The surface this binder covers on its target, an acyl carrier protein from Chloroflexota, is mostly helical. Exposed hydrophobic side chains run across it, with charged and polar residues around them. The binder is an 89-residue miniprotein that meets this surface with a four-stranded sheet, its loops and a helix.

Target sequence: METIEKLQKILQDVFDDETLVIDEHTSAEDIAEWDSFSHIHLCAAVEKEFGIRMTTEQAIRVKSIQDFLRIIEENHSGTL

Starting binder: SSWEELPEEAKEEYRRLKEKFKKKSKRDVYVLPSENGFMAIAFEKDDELSEDEYIVDIYIYLLETGELEEHSRIVSKKKLEKFMRLLSQ

Folding the sequences together gives this model.
Amino acid sequence: METIEKLQKILQDVFDDETLVIDEHTSAEDIAEWDSFSHIHLCAAVEKEFGIRMTTEQAIRVKSIQDFLRIIEENHSGTL
Amino acid sequence: SSWEELPEEAKEEYRRLKEKFKKKSKRDVYVLPSENGFMAIAFEKDDELSEDEYIVDIYIYLLETGELEEHSRIVSKKKLEKFMRLLSQ
């Protein structure tokens, strides 16, 4: 399963919306239920799904699916 | 671990926050420490809320600003329980 497909399932679960469809440009501005609490929930879910640790700075700065994709790749591509 | 990466100034700020939680009987803290700061989450029940609602307090501390941001929201019990189940995995 592609990374973005996994992210879509994570967002659907976090927001309780199985009809939610995303792409790399989907951001917090596109989803009304994406607030400060759900943001942290989403980051925690990404950490668990991909076996990564996000820093505080990454959690604060991530705003879009593209940002999550970059963070996941950096953590799995052997970012030094 | 991430906690050991947290500079002493940030650790002291977090300790002050934990003492605040104890005095107010707040439950649980989710902490995301890093070399540049932390996020912390506390949950509390308010007698004026419905049985299905909690106040969630979100704290963000960054060394670069030296400021503790606080955000509070009312969150449904269902959403909070889903989040807590994730953390317990």
């Amino acid at each position: 399963m592609e990374t973005i497909e996994k992210l879509q399932k994570i967002l659907q679960d976090v927001f309780d919306d199985e009809t939610l469809v995303i792409d790399e440009h989907t951001s917090a501005e596109d989803i009304a239920e994406w607030d400060s609490f759900s943001h942290i929930h989403l980051c925690a879910a990404v950490e668990k799904e991909f076996g990564i640790r996000m820093t505080t700075e990454q959690a604060i700065r991530v705003k879009s699916i593209q940002d999550f994709l970059r963070i996941i790749e950096e953590n799995h591509s052997g970012t030094l | 671990s991430s906690w050991e990466e947290l500079p002493e100034e940030a650790k002291e700020e977090y300790r002050r926050l934990k003492e605040k939680f104890k005095k107010k009987s707040k439950r649980d803290v989710y902490v995301l420490p890093s070399e540049n700061g932390f996020m912390a989450i506390a949950f509390e029940k308010d007698d004026e809320l419905s049985e299905d609602e909690y106040i969630v307090d979100i704290y963000i501390y960054l060394l670069e600003t030296g400021e503790l941001e606080e955000h509070s929201r009312i969150v449904s019990k269902k959403k909070l329980e889903k989040f807590m189940r994730l953390l317990s995995q």

All the structures and effects we'll discuss come from computer prediction, and none is measured. A script picks the swaps, and each mutant is built on and compared with the working design, the best one so far.

## F38L and F83V

We begin with F38L in the binder's second strand and F83V in its second helix, and predicted binding is greatly reduced. F38 only grazes target T56, but F83 lies against target F37, I40 and H41. Valine probably leaves much of that patch uncovered, though the mutant cannot be placed reliably enough to check.

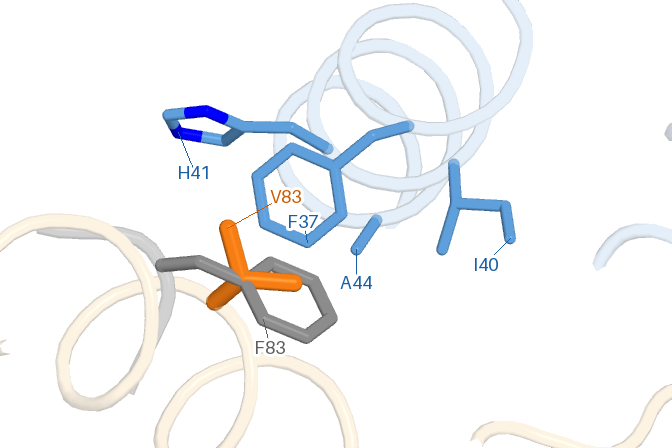
F83V beside target F37, I40, H41 and A44, with the old side chain gray, the new one orange and target residues blue, as in all the close-ups. Here and below, any dashes link polar atoms that lie close in one sampled model; the text goes by what most predictions agree on, which may be fewer bonds.

## L32M, F38Y, R73M and F83W

This mutant combines L32M, F38Y and R73M in the sheet with F83W, and it is predicted to bind far more weakly. Its position on the target is uncertain. Methionine cannot keep R73's salt bridge to target D35, and tryptophan may be too bulky for F83's place, but we cannot separate the swaps.

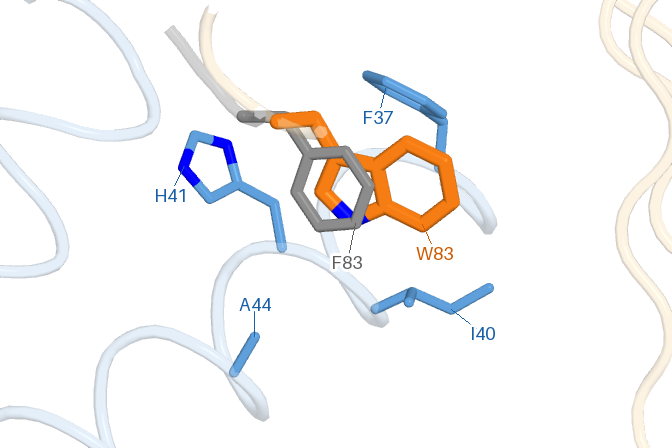
F83W with target F37, I40, H41 and A44.

## F38Y, R73W, K79R and F83Y

With F38Y and R73W in the sheet, and K79R and F83Y in the second helix, predicted affinity is much lower. No dependable complex emerges. K79 has only a glancing contact with target F37, so likelier suspects are the lost charge at binder 73 and a new hydroxyl at 83, near hydrophobic surface.

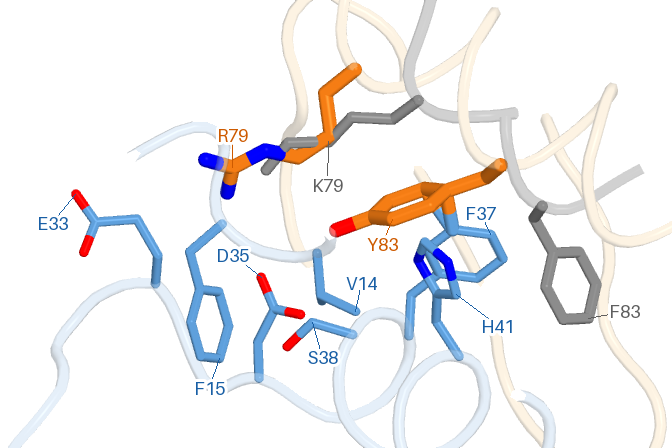
F83Y and K79R with target residues including D35, F37 and H41.

## V75A and F83I

Now take V75A, in the fourth strand, together with F83I. The mutant is predicted to bind far worse, and its placement is unclear. Both original side chains touch target F37, so shrinking them together plausibly strips that ring of its hydrophobic cover.

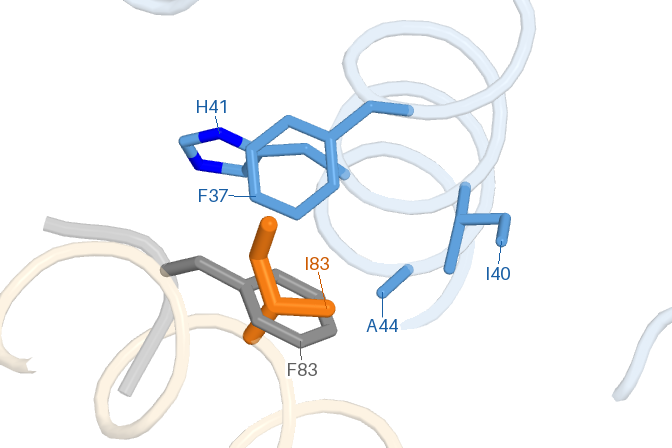
F83I with target F37, I40, H41 and A44.

## G37A, I60V, L80F and K82R

Next come G37A in a loop, I60V in the third strand, and L80F and K82R in the second helix. Predicted binding is sharply reduced, with no trustworthy complex to inspect. In the working design, G37 and L80 skim target T56 and F37, respectively, and binder I60 meets the target's own I60. K82 forms salt bridges with target D13 and D16. Arginine keeps that charge but changes the shape, and any of these swaps could be responsible.

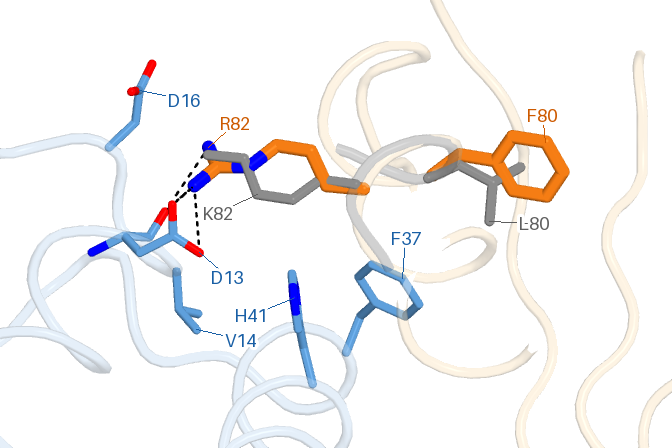
K82R and L80F with target D13, V14, D16, F37 and H41.

## Y30F

The swap Y30F, in the first strand, is predicted to bind more tightly. Y30 rests against target I40 and A44 and hydrogen-bonds to E47, while phenylalanine makes no consistent contact. Elsewhere, binder S34 and the backbone of F38 gain hydrogen bonds to target T56. Removing the hydroxyl may let the binder settle differently. This becomes the working design.

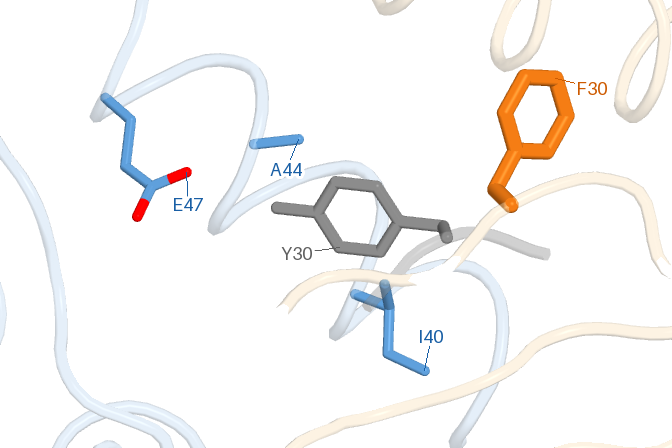
Y30F with target I40, A44 and E47.

## N36D

For N36D, in the loop between the first two strands, predicted binding is essentially unchanged. Asparagine hydrogen-bonds to the backbone of target T56. Aspartate adds bonds to the T56 side chain and the E57 backbone, but it sits near E57's negative charge, and binder S34 loses its bonds to T56. Gains and losses seem to cancel, so N36 stays for now.

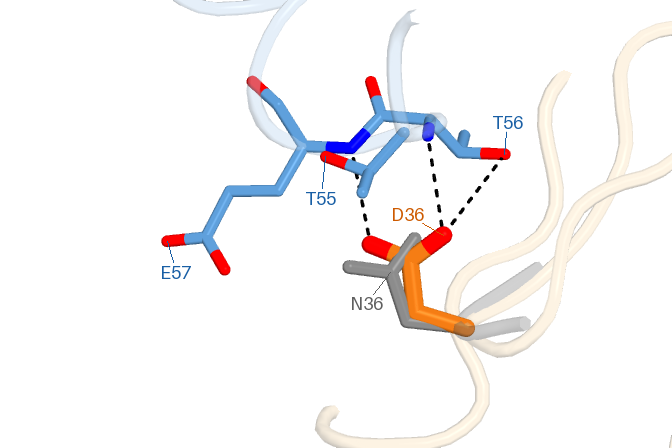
N36D with target T55, T56 and E57.

## G37N

One position along, G37N is predicted to bind worse. Glycine's backbone hydrogen-bonds to target T56, whereas asparagine just presses against that residue. Binder F38 and L62 also lose their T56 contacts, although R73 gains a salt bridge to target D35. The loop may have little room for a side chain here, so we keep glycine.

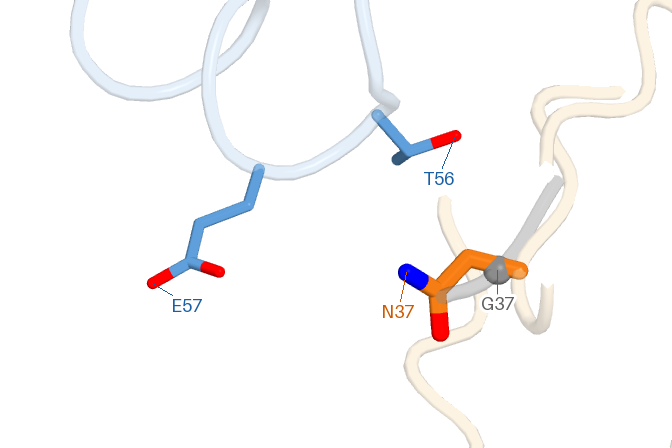
G37N with target T56 and E57.

## P33M, N36D, M39I and E51S

Here we combine P33M and M39I in the sheet with N36D and E51S in loops. Predicted affinity is higher, and all four swaps enter the working design.

Proline only brushes target R53, while M33 makes a backbone hydrogen bond to it, perhaps because removing the ring frees the backbone. I39 keeps methionine's contact with target I40 and trades A59 for T56. D36 bonds to target T56 and E57 as it did alone, and binder position 51 stays out of contact. N36D was neutral by itself, so the gain probably needs at least one of the other swaps.

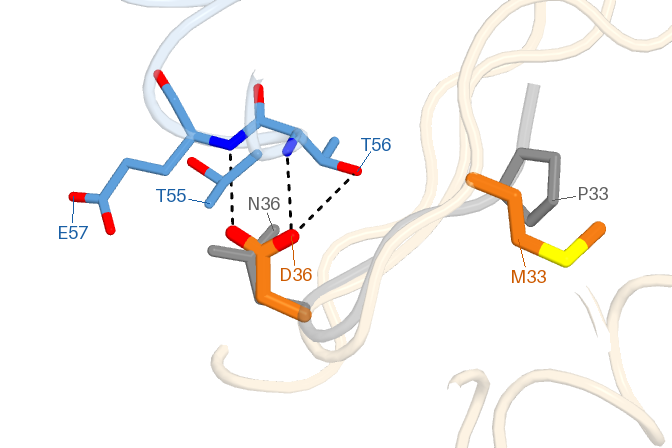
N36D and P33M with target T55, T56 and E57.

## K78R

K78R, in the second helix, leaves predicted binding about the same. Lysine and arginine both form a salt bridge with target D16, which suggests that either positive side chain serves. The working design keeps lysine.

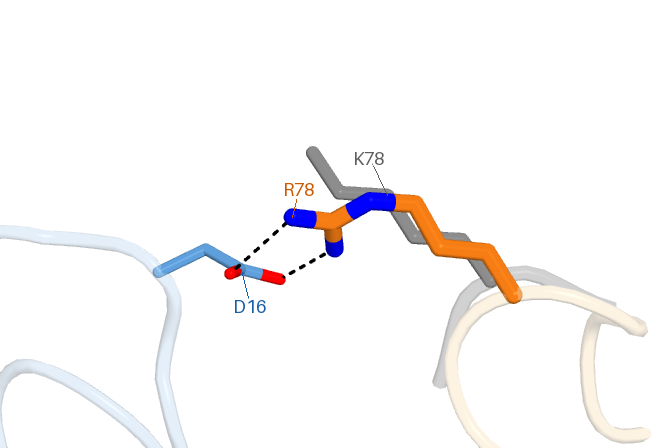
K78R with target D16.

## G37P and R73M

Pair G37P in the loop with R73M in the fourth strand, and the mutant is predicted to bind much more weakly. Proline retains a backbone hydrogen bond to target T56, but neighboring binder D36 loses its bonds to that threonine. Methionine touches target S36 and F37 and gives up arginine's salt bridge to D35. A stiffer loop, the missing charge or both could explain the drop.

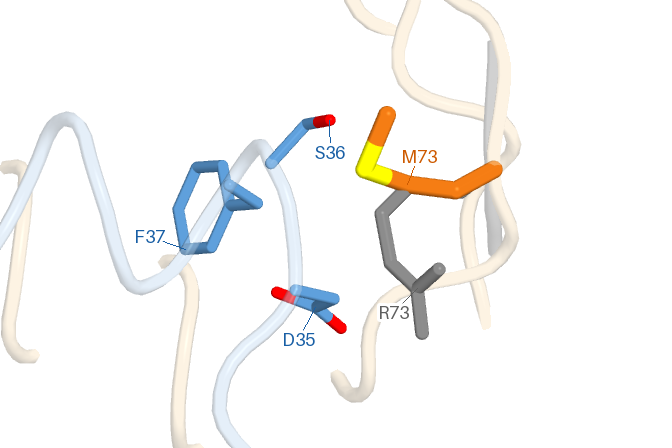
R73M with target D35, S36 and F37.

## L32Y and S34D

With L32Y in the first strand and S34D in the following loop, predicted binding is improved. Leucine hardly reaches target E47 and A59. The larger tyrosine lies against E47, M54, T56 and A59, and its hydroxyl can supply the new hydrogen bond to E47.

D34 keeps serine's bond to the target T56 backbone and also bonds to its side chain, as binder D36 lets go of T56. Both swaps look useful, though neither is tested alone, and we carry both forward.

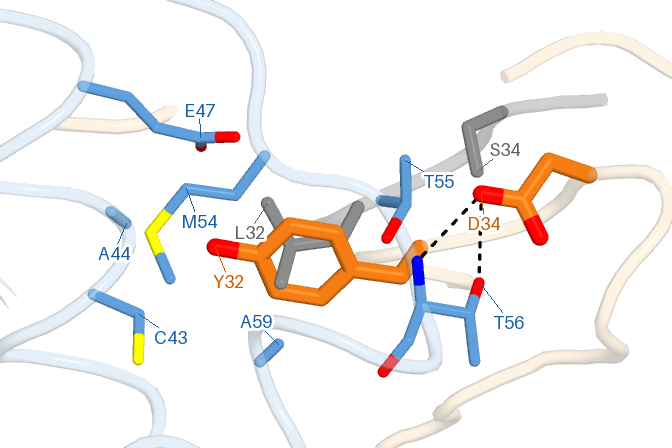
L32Y and S34D with target residues including E47, M54, T56 and A59.

## D36N

D36N restores the loop's original asparagine, and predicted affinity is lower. Aspartate leans against target E57 despite their like charges, while asparagine scarcely meets it. You might expect relieving that repulsion to help, so the contacts explain this poorly. The earlier N36D was neutral, suggesting that this position depends on its neighbors. D36 stays.

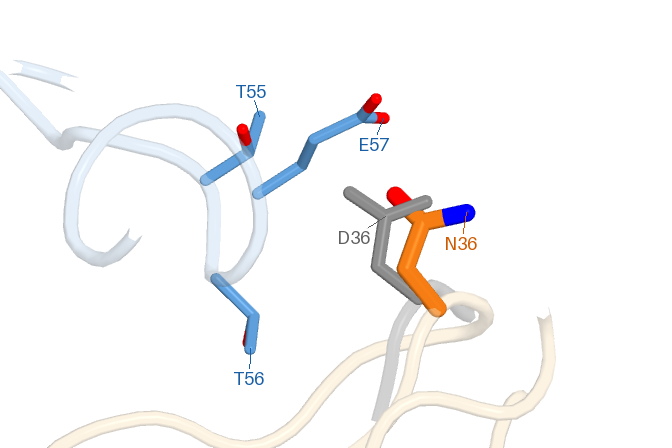
D36N with target T55, T56 and E57.

## K22R

After K22R, in the first helix, predicted binding is practically unchanged. Neither side chain makes a lasting contact with the target, and the charge is preserved. We leave the lysine in place.

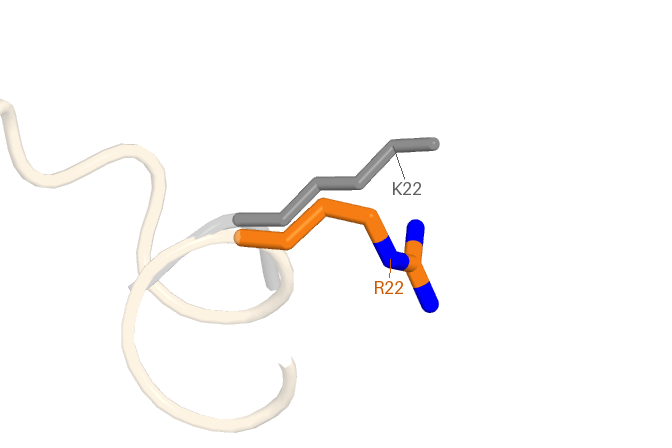
K22R, with no target residue near enough to draw.

## S1K and D34I

S1K at the binder's N-terminus, combined with D34I in the loop, is predicted to bind more weakly. Position 1 loses only a faint contact with target R53. Isoleucine touches target R53 and T55, but its side chain cannot replace aspartate's hydrogen bonds to T56. Binder D36 picks up bonds to T56, yet Y32 loses its bond to target E47. The loop swap is the likelier cause.

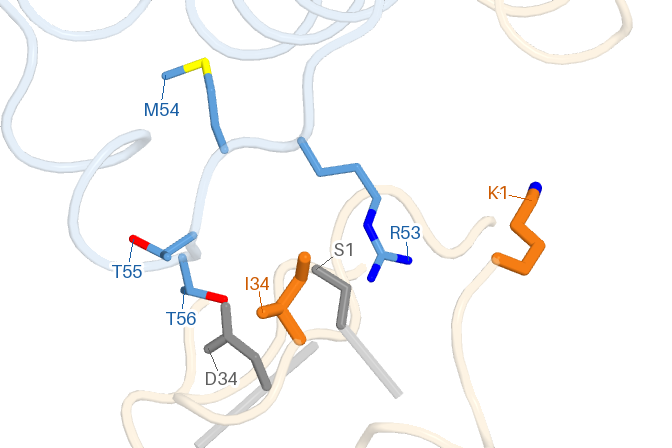
D34I and S1K with target R53, M54, T55 and T56.

## D34A and G37T

When D34A and G37T go into that same loop, the mutant is predicted to bind much worse. Alanine drops the hydrogen bonds to target T56 and just skims M54. Threonine adds a bond to T56, but binder Y32 loses contact with target E47 and M54. Removing the aspartate while crowding the glycine's position probably shifts this edge of the interface.

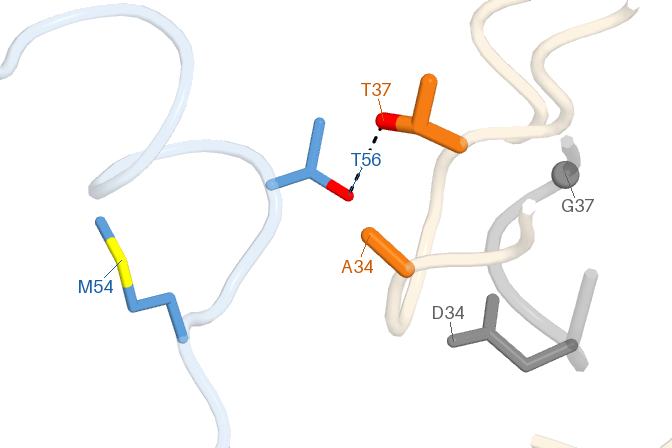
D34A and G37T with target M54 and T56, the old binder laid onto the new pose.

## I39K, I60V, F83V and L86P

This mutant carries I39K and I60V in the sheet, with F83V and L86P in the second helix. Predicted affinity is far lower, and no reliable placement is found. Binder I39 covers target I40 and I60, an unwelcoming spot for a charge. L86 meets target A44, A45 and K48 from a helix that proline would probably disrupt. The valines also shrink hydrophobic side chains at the interface, so no single cause stands out.

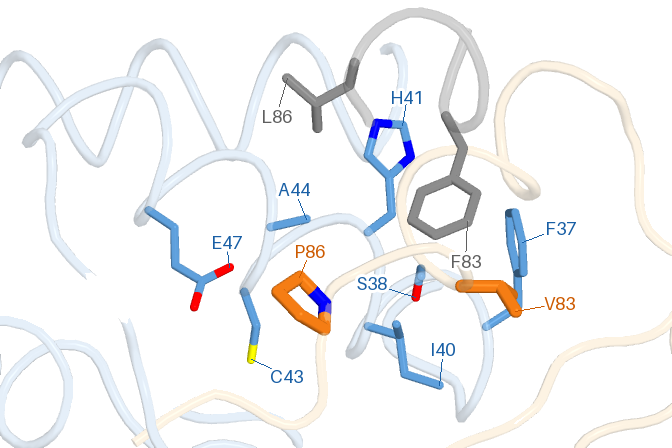
F83V and L86P laid onto the earlier design's pose, with target residues including F37, I40, H41 and A44.

That leaves the L32Y and S34D mutant as the best design overall, also carrying Y30F, P33M, N36D, M39I and E51S. It is predicted to bind far better than the start, and its interface is modelled with confidence.

Final binder: SSWEELPEEAKEEYRRLKEKFKKKSKRDVFVYMDEDGFIAIAFEKDDELSSDEYIVDIYIYLLETGELEEHSRIVSKKKLEKFMRLLSQ

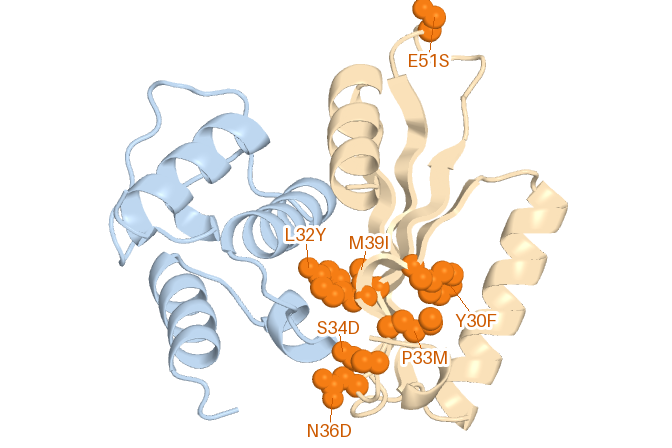
The whole final complex, with the target pale blue, the binder pale orange and side chains that differ from the start as orange spheres.

So what does this target want? The predictions favor hydrophobic cover over target F37, I40 and I60, supplied by binder I39, V56, I58, I60, V75, L80 and F83, with L86 against target A44 and A45. Every mutant that replaces F83 has much lower predicted affinity, although each carries other swaps too.

Around that center, they favor positive side chains facing the target's acids: binder R73 at D35, and K79 and K82 near D13 and D16. On the other side, they favor phenylalanine at binder 30 and a tyrosine at 32 that reaches target E47. The loop by target T56 does best with a hydrogen-bonding aspartate at 34, glycine at 37 and, in this setting, aspartate at 36.

The predictions argue against adding a side chain at binder 37, making 34 nonpolar, removing the charge at 73, or thinning the hydrophobic center. Most of that evidence comes from combined swaps, so treat it as a guide to what to try.